Interviewer: The target is a bacterial fatty-acid oxidation protein subunit alpha, or possibly one domain of it: MESKINYETCIKKILSEYSNYKTEWSDIKLIFDDDRKHYLIVRVGWYNQKRIHTCLIHIDVCGDTIIIQENNTENLIDIELVKLGVSKDKITFGFLPPEIQQH

The starting binder is a nanobody, numbered sequentially along its chain: QVQLQESGGGLVQAGGSLRLSCAVSGITLKYAKIYWYRQAPGKQRELVAIIIAGGREFYADSAKGRFTISRDNTKNTVYLQMDNLKPEDTAVYYCNAERFGLRYWGQGTQVTVSS

Structure prediction before any mutation:
């Protein structure tokens, strides 16, 4: 039987697998704000006296749309969401300027 | 130190083709977003094409069907293939790399399309 796609569940499933991006010098923080629908992966640490604090992935849910606000990985998050059943038309890239037609 | 160097610009007749290159050093291209912008005299800089990490390409309407962005990670170089050039494509073309919220610009290469 078909069930409704829960965007937040799909997003958390994908992002939770990024725990393995932990390195000897950095940790991965999973930041899931279900109230405001913000989902982030942040790398934090220190390497050779250099501070590591960077957003790897930032996804928002706004209404019935998933907005990929940032992706600093080589993985195609939109393709991963589509594999979980999210419609391609419901996914946008927030880092693209408005003059780029996405759909 | 991050450096971007554009090349391949020049004078070409309308209908012709050029291939621009952007050689990148100081960061690994594989994980960056790379943009091509252009700026004609007296106009605002406008986006032409983007290639993101993972290799997806996006184009402004003015470039769709005529321009192709690509990259070669082994040479750490991004290309803009420009076909069926028109006089309105005349501009300085800039590459821009973005990684972890930081942006790095090249000096630009002039493209001039004569009628």
């Amino acid at each position: 039987m078909e069930s409704k796609i829960n965007y937040e569940t799909c997003i958390k499933k994908i992002l939770s697998e990024y725990s393995n991006y932990k390195t000897e010098w950095s940790d991965i923080k999973l930041i899931f704000d279900d109230d405001r629908k913000h989902y982030l992966i942040v790398r934090v640490g220190w390497y050779n006296q250099k501070r590591i604090h960077t957003c790897l992935i930032h996804i928002d849910v706004c209404g019935d749309t998933i907005i990929i606000q940032e992706n600093n990985t080589e993985n195609l998050i939109d393709i991963e969401l589509v594999k979980l059943g999210v419609s391609k038309d419901k996914i946008t890239f927030g880092f693209l300027p408005p003059e780029i037609q996405q759909h | 130190q991050v450096q971007l160097q554009e090349s391949g610009g020049g004078l070409v007749q309308a209908g012709g083709s050029l291939r621009l290159s952007c050689a990148v050093s100081g960061i690994t291209l594989k994980y960056a977003k790379i943009y091509w912008y252009r700026q004609a005299p007296g106009k605002q800089r406008e986006l032409v094409a983007i290639i993101i990490a993972g290799g997806r390409e996006f184009y402004a309407d003015s470039a769709k069907g005529r321009f192709t962005i690509s990259r070669d990670n082994t040479k750490n170089t991004v290309y803009l293939q420009m076909d069926n050039l028109k006089p309105e494509d005349t501009a300085v073309y800039y590459c821009n790399a973005e990684r972890f919220g930081l942006r790095y610009w090249g000096q630009g290469t002039q493209v001039t399309v004569s009628s």

How does it sit?

Designer: Everything here, structures and outcomes alike, is predicted by a model, with no binding measured. The binder meets an acidic patch, forming salt bridges from K30 and K33 in CDR1 to target E74 and E70, and from R56 in CDR2 to target D78. Binder Y31 also lies against target E74.

Nearby is a hydrophobic patch. Binder K33 and I52 touch target F95, binder F58 covers target F93, L96 and I100, and framework L47 meets target P97 and I100. In CDR3, F100 rests on target T54 and N72, while binder E98 sits near the like charge of target E70. This design is our first template, the running best against which each variant is compared.

Interviewer: What does I52K+G54S+F58V+F100H do to complex formation?

Designer: It is predicted to be strongly disfavoured, and the binder cannot be placed reliably. Lysine puts a charge where I52 meets target F95, valine shortens the ring covering the hydrophobic patch, and histidine makes the CDR3 contact more polar. Any of these could contribute, as could the serine near target E74 and L76.

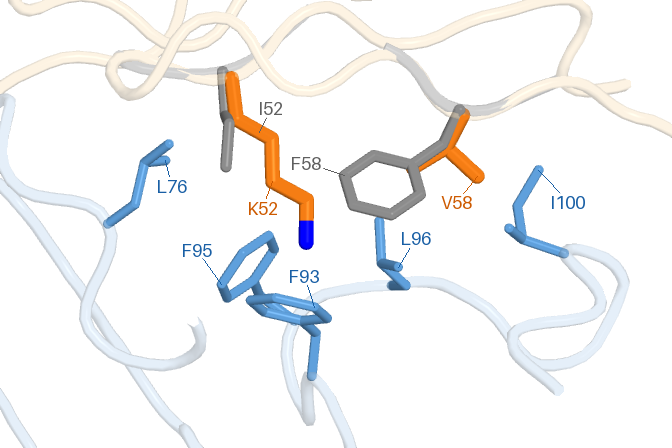
Binder changes I52K and F58V are laid onto the template's pose near target F93, F95, L96 and I100, with old side chains gray, new ones orange and target residues blue. Each close-up shows one of several predicted models, with close polar atoms joined by dashes; only those that persist from model to model count as bonds in the text.

Interviewer: With K33R+G54Q+F58Y, is binding tightened or loosened?

Designer: Tightened greatly, by the look of the prediction. R33 keeps the contacts with target E70 and F95, and the like-charge approach of binder E98 disappears. Where glycine only grazed the target, Q54 hydrogen-bonds to the backbone of target N71 and T73 and leans on L76. Y58 holds target L96 and I100 but leaves F93. Binder Y35 and I50 also gain target P97, and binder L47 gains E99. The credit belongs to the set, and this becomes the template.

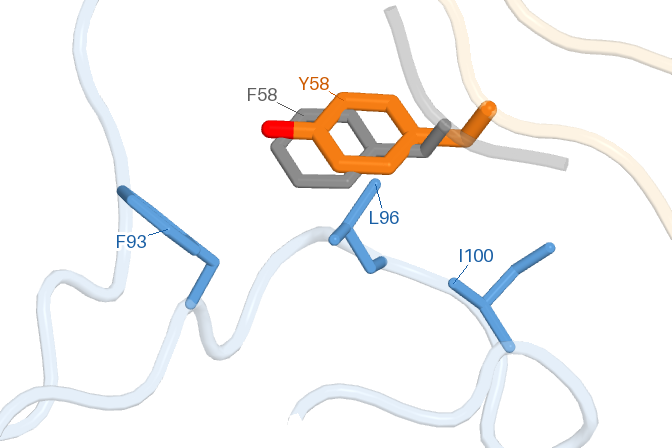
Binder change F58Y is shown with target F93, L96 and I100.

Interviewer: Would T28S+R33K+I52L count as affinity-maturing?

Designer: No, predicted affinity erodes sharply, and no dependable pose emerges. T28 has no steady contact to lose, so I suspect the two positions touching target F95. Lysine keeps the charge but lacks arginine's flat, hydrogen-bonding guanidinium group, and leucine branches differently from isoleucine.

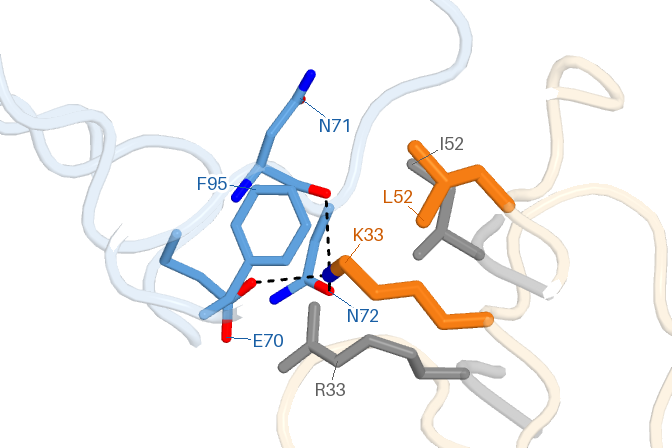
Binder changes R33K and I52L are shown with target E70, N71, N72 and F95.

Interviewer: How does R56W+Y58L+F100N affect complex formation?

Designer: The model disfavours it heavily. W56 trades the salt bridge to target D78 for contact with F93. L58 still touches target L96 and I100, but N100 only brushes target N72. CDR2 also changes partners: I52 moves from target F95 to F93, and Q54 loses the backbone bond to N71 while gaining a bond to D78. The new contacts apparently cannot repay the losses.

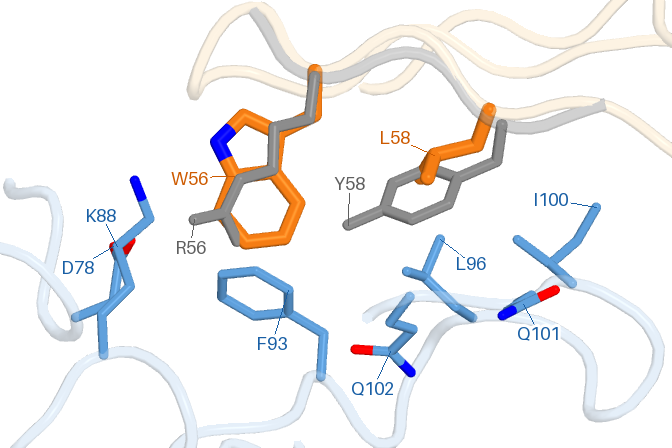
Binder changes R56W and Y58L are shown near target D78, F93, L96 and I100, with the old binder laid onto the new pose.

Interviewer: Does K30R+Y31L+I52V tighten or loosen binding?

Designer: It is predicted to tighten it. R30 preserves the salt bridge to target E74, and V52 preserves the contact with F95. In the template, Y31 only skims target E74, whereas L31 settles against both T73 and E74. A compact aliphatic side chain may fit this loop better, though its effect is not isolated. All three changes enter the template.

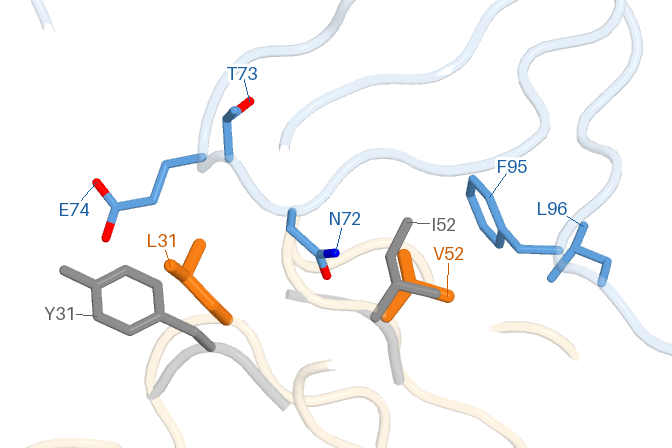
Binder changes Y31L and I52V are shown near target T73, E74 and F95.

Interviewer: Does R33Y+R56S+Y58Q mature affinity?

Designer: No, computed affinity falls steeply, leaving the binder's position uncertain. The charges facing target E70 and D78 both go, and a polar amide replaces the ring against target L96 and I100. Both patches probably suffer.

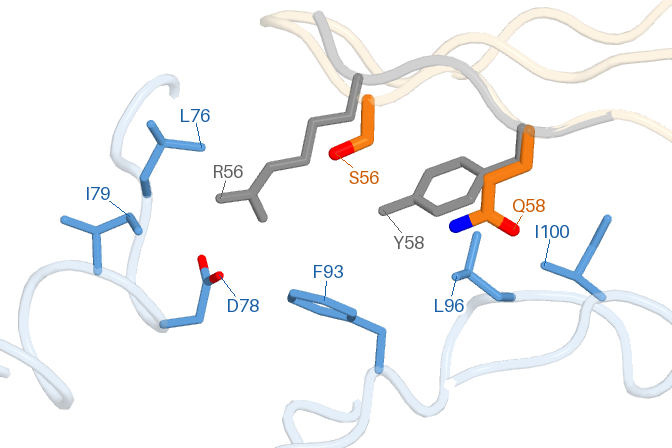
Binder changes Y58Q and R56S are laid onto the template's pose near target D78, L96 and I100.

Interviewer: What is the outlook for the complex with R33K+A53I+Y58L?

Designer: Its formation is predicted to be strongly disfavoured, with no trustworthy arrangement. The arginine at target E70 and the ring at L96 and I100 are both replaced, while a larger side chain goes where A53 grazes target T73. Keeping the charge at 33 and hydrophobicity at 58 is not enough in this combination.

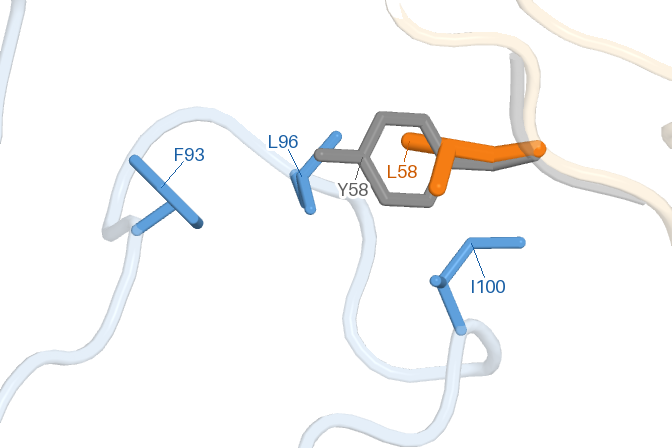
Binder change Y58L is laid onto the template's pose beside target F93, L96 and I100.

Interviewer: Is binding tighter or looser with R30H+R56E+Y58H+Y59D?

Designer: Much looser, the model suggests, and it cannot settle on a pose. Histidine is mostly neutral, so it is a poor substitute in the salt bridge to target E74, and E56 would face the like charge of target D78. Positions 58 and 59 also become more polar beside target I100.

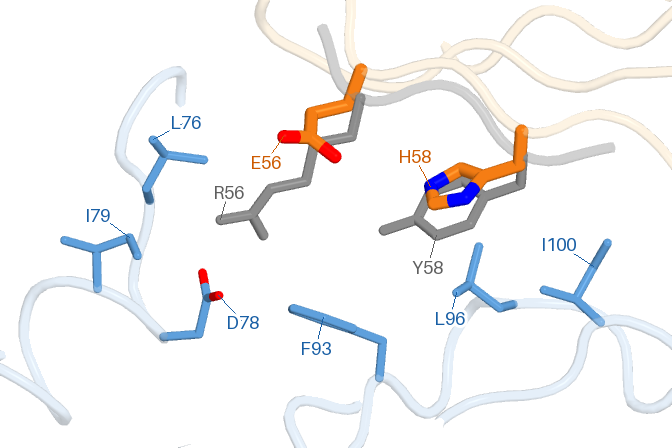
Binder changes Y58H and R56E are laid onto the template's pose near target D78, L96 and I100.

Interviewer: Would you call L31P+A53D+R56I+F100L affinity-maturing?

Designer: No, predicted affinity drops a long way, and the docking is unresolved. I56 cannot form a salt bridge with target D78, and D53 brings negative charge toward an already acidic loop. Proline may distort CDR1 at target T73 and E74, while L100 removes the ring lying on target T54 and N72.

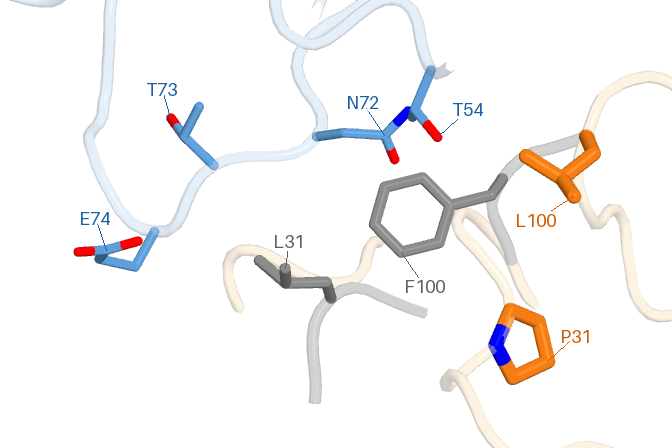
Binder changes F100L and L31P are shown with target T54, N72, T73 and E74.

Interviewer: What happens to complex formation with R33K+Y35R+I50L+Q54F?

Designer: It is expected to be heavily disfavoured, and no convincing complex appears. Phenylalanine cannot make the side-chain hydrogen bonds that Q54 offers to the backbone of target N71 and T73. Binder positions 35 and 50, both against target P97, are charged and reshaped respectively, and the arginine at target E70 goes too. The causes cannot be separated.

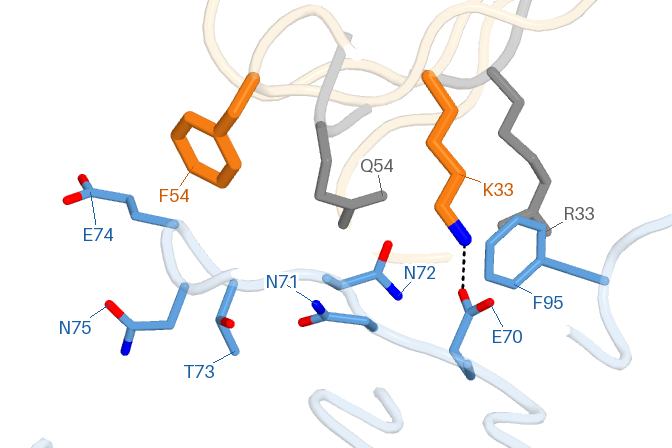
Binder changes Q54F and R33K are shown near target E70, N71, T73 and F95.

Interviewer: With R30L+I50S+R56Y+Y58E, which way does binding move?

Designer: It loosens greatly in the prediction, with no reliable placement. The set removes the charges paired with target E74 and D78, and puts serine and glutamate against the nonpolar L96, P97 and I100. That looks like a chemical mismatch on both patches.

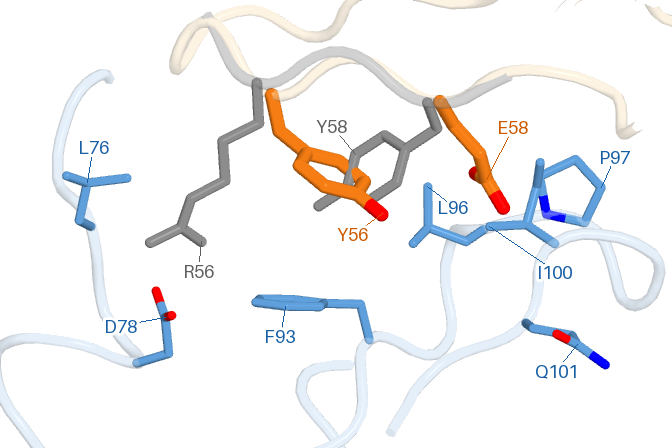
Binder changes R56Y and Y58E are laid onto the template's pose near target D78, L96, P97 and I100.

Interviewer: Is Q54G+R56Q+E57T an affinity-maturing set?

Designer: No, it erodes predicted affinity, although a pose survives. G54 loses the backbone hydrogen bonds and only skims the target loop. Q56 rests on target L76 without the salt bridge to D78, and binder I50 loses target I100. Position 57 makes no steady contact either way, so the lost polar interactions are the likelier cause.

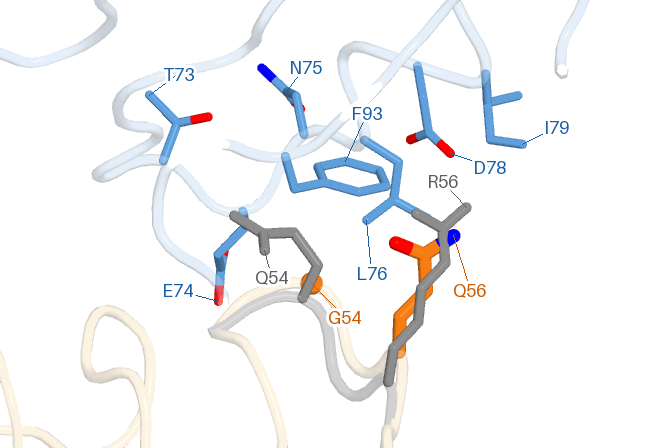
Binder changes Q54G and R56Q are shown near target T73, E74, L76 and D78.

Interviewer: How does the complex fare with L31F+R33G+I50T?

Designer: Its formation is strongly disfavoured in the model, and the binding mode becomes unclear. Glycine removes the whole side chain serving target E70 and F95. Threonine offers less nonpolar surface to target P97 and I100, and position 31 becomes bulkier beside target T73 and E74.

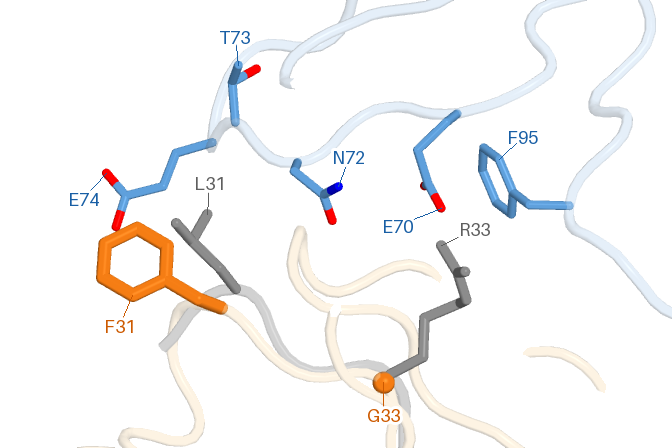
Binder changes L31F and R33G are laid onto the template's pose near target E70, T73, E74 and F95.

Interviewer: Does R33P+Y35L+I50K make binding tighter or looser?

Designer: Far looser, going by the prediction, which finds no credible pose. Proline cannot pair with target E70 and may strain the binder's backbone. L35 removes a ring from target P97, and K50 places a charge against P97 and I100. Positive charge seems useful only where it has a suitable partner.

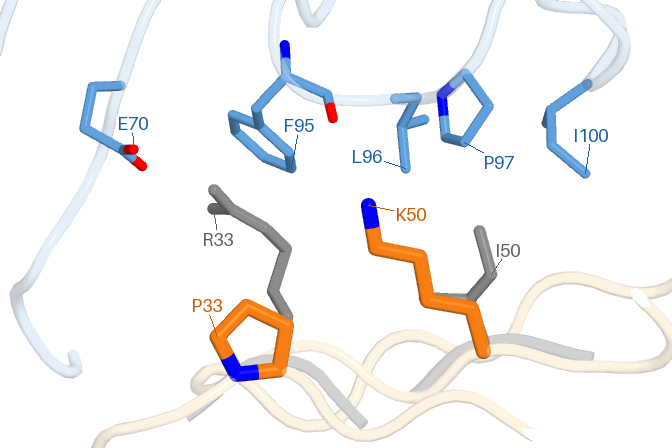
Binder changes I50K and R33P are laid onto the template's pose near target E70, F95, P97 and I100.

Interviewer: Would T28I+R33K+Q54G mature affinity?

Designer: No, the predicted loss is large. I28 makes no steady contact. K33 still reaches target E70 and F95, but binder E98 is again close to E70. G54 gives up the backbone hydrogen bonds, and binder L31 loses target T73. Since lysine retains the salt bridge, arginine's apparent advantage may lie in how it arranges the neighbouring charges.

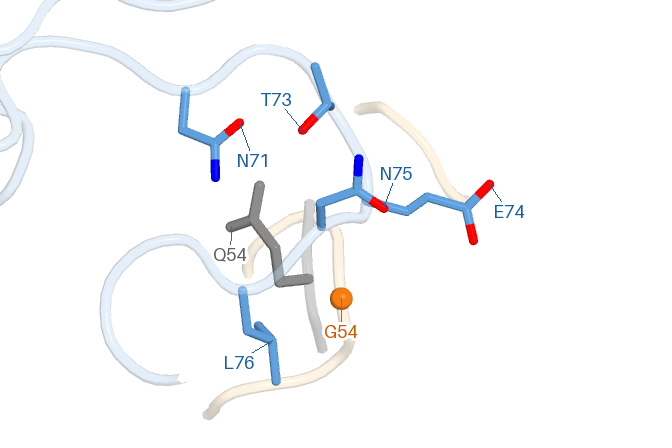
Binder change Q54G is shown with target N71, T73, E74, N75 and L76.

Interviewer: Is complex formation favoured or disfavoured by A53I+Q54G+R103H?

Designer: It is predicted to be disfavoured. I53 reaches target N72, T73 and E74, where alanine made only glancing contact. But G54 again forfeits the backbone bonds, and binder L31 loses target T73. Position 103 has no steady contact before or after. The added packing seemingly does not replace the glutamine.

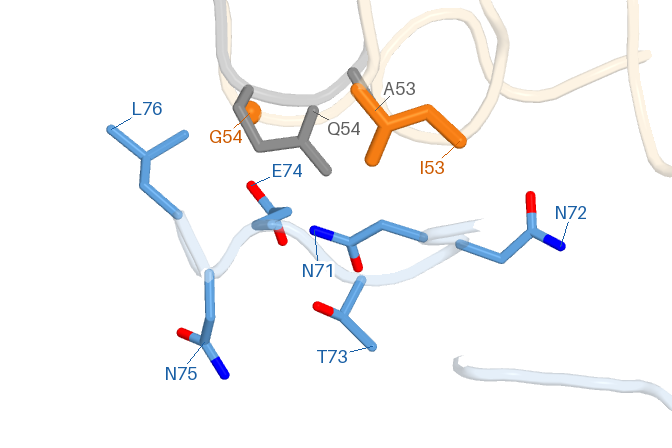
Binder changes Q54G and A53I are shown near target N71, N72, T73 and E74.

Interviewer: With L29F+A32S+I34M+A53I, is binding tightened or loosened?

Designer: Tightened, according to the model. I53 lies against target N72 and E74, this time with Q54 still present, although binder L31 loses target T73. The changes at 29, 32 and 34 make no steady target contact, so the contacts do not reveal their share. The isoleucine is a plausible contributor, and all four changes enter the template.

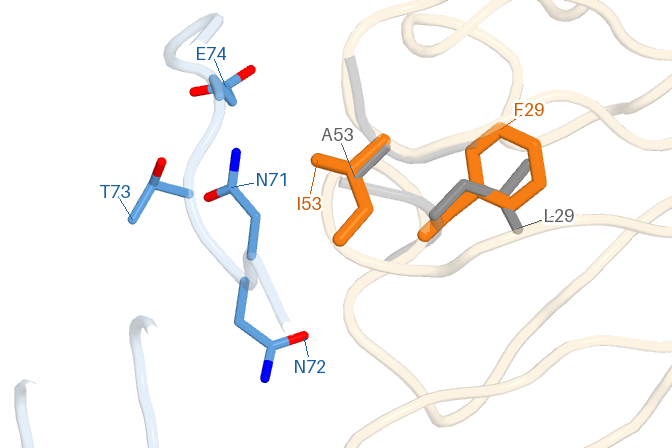
Binder changes A53I and L29F are shown with target N71, N72, T73 and E74.

Interviewer: Does R33K+Q54G+Y58F+F100L qualify as affinity-maturing?

Designer: No, modelled affinity erodes severely. K33 keeps its salt bridge, but binder E98 once more approaches target E70, and G54 loses the backbone bonds. F58 adds target F93, while L100 keeps target T54 but loses N72. Binder L47 and I50 lose target E99 and I100 respectively, and gains by binder V52 and I53 at target F95 and T73 do not appear to compensate.

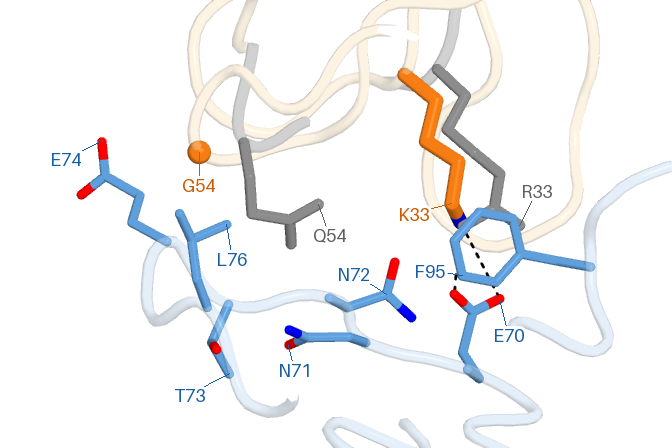
Binder changes R33K and Q54G are shown near target E70, N71, T73 and F95.

Interviewer: What does R33Y+I53V+Y58K mean for complex formation?

Designer: It is predicted to be strongly disfavoured, with the pose left in doubt. Tyrosine removes the charge facing target E70, valine trims the side chain against N72 and E74, and lysine brings charge to L96 and I100. I suspect the two changes in charge most.

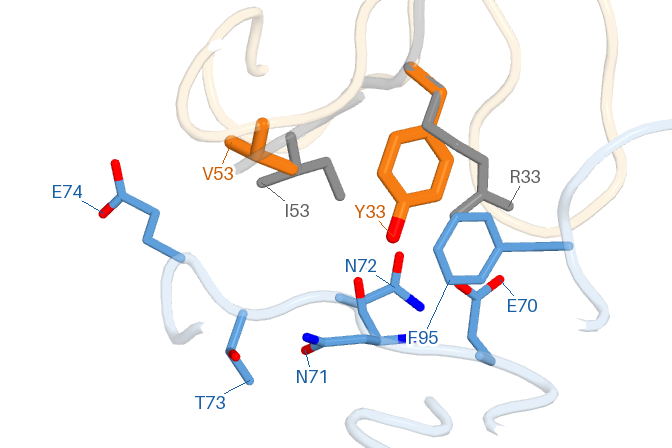
Binder changes R33Y and I53V are laid onto the template's pose near target E70, N72, E74 and F95.

Interviewer: Which design comes out best overall?

Designer: The one combining L29F+K30R+Y31L+A32S+K33R+I34M+I52V+A53I+G54Q+F58Y. It is predicted to bind far better than the start, with a confidently modelled interface.

Its sequence is: QVQLQESGGGLVQAGGSLRLSCAVSGITFRLSRMYWYRQAPGKQRELVAIIVIQGREYYADSAKGRFTISRDNTKNTVYLQMDNLKPEDTAVYYCNAERFGLRYWGQGTQVTVSS

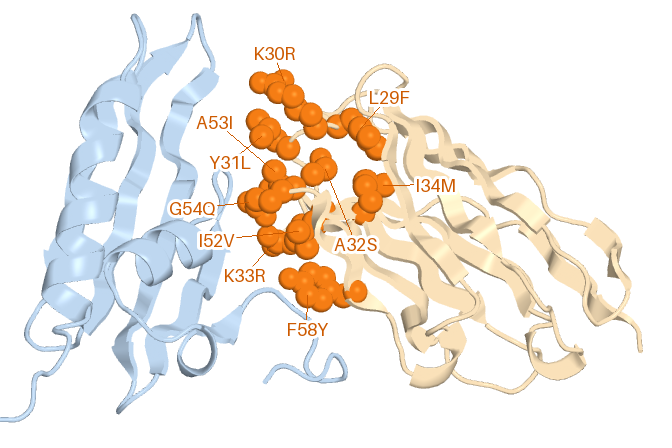
The whole final complex is shown with the target pale blue, the binder pale orange and the side chains that differ from the start as orange spheres.

Interviewer: So what does this target want from a binder?

Designer: The predictions favour arginines at binder positions 30, 33 and 56, facing target E74, E70 and D78. Position 33 also touches target F95, and every variant replacing its arginine fares far worse, even with lysine. They favour glutamine at 54, which bonds to the backbone of target N71 and T73, with aliphatic L31 and I53 against the same loop.

The target's L96, P97 and I100 suit hydrophobic or aromatic partners, here binder L47, I50 and Y58, while binder F100 supplies a ring against target T54 and N72.

The predictions argue against removing those positive charges, adding acids near the acidic patch, dropping the glutamine, or putting charged or small polar side chains on the hydrophobic patch. Since the changes always come in groups, these preferences are inferred from recurring patterns.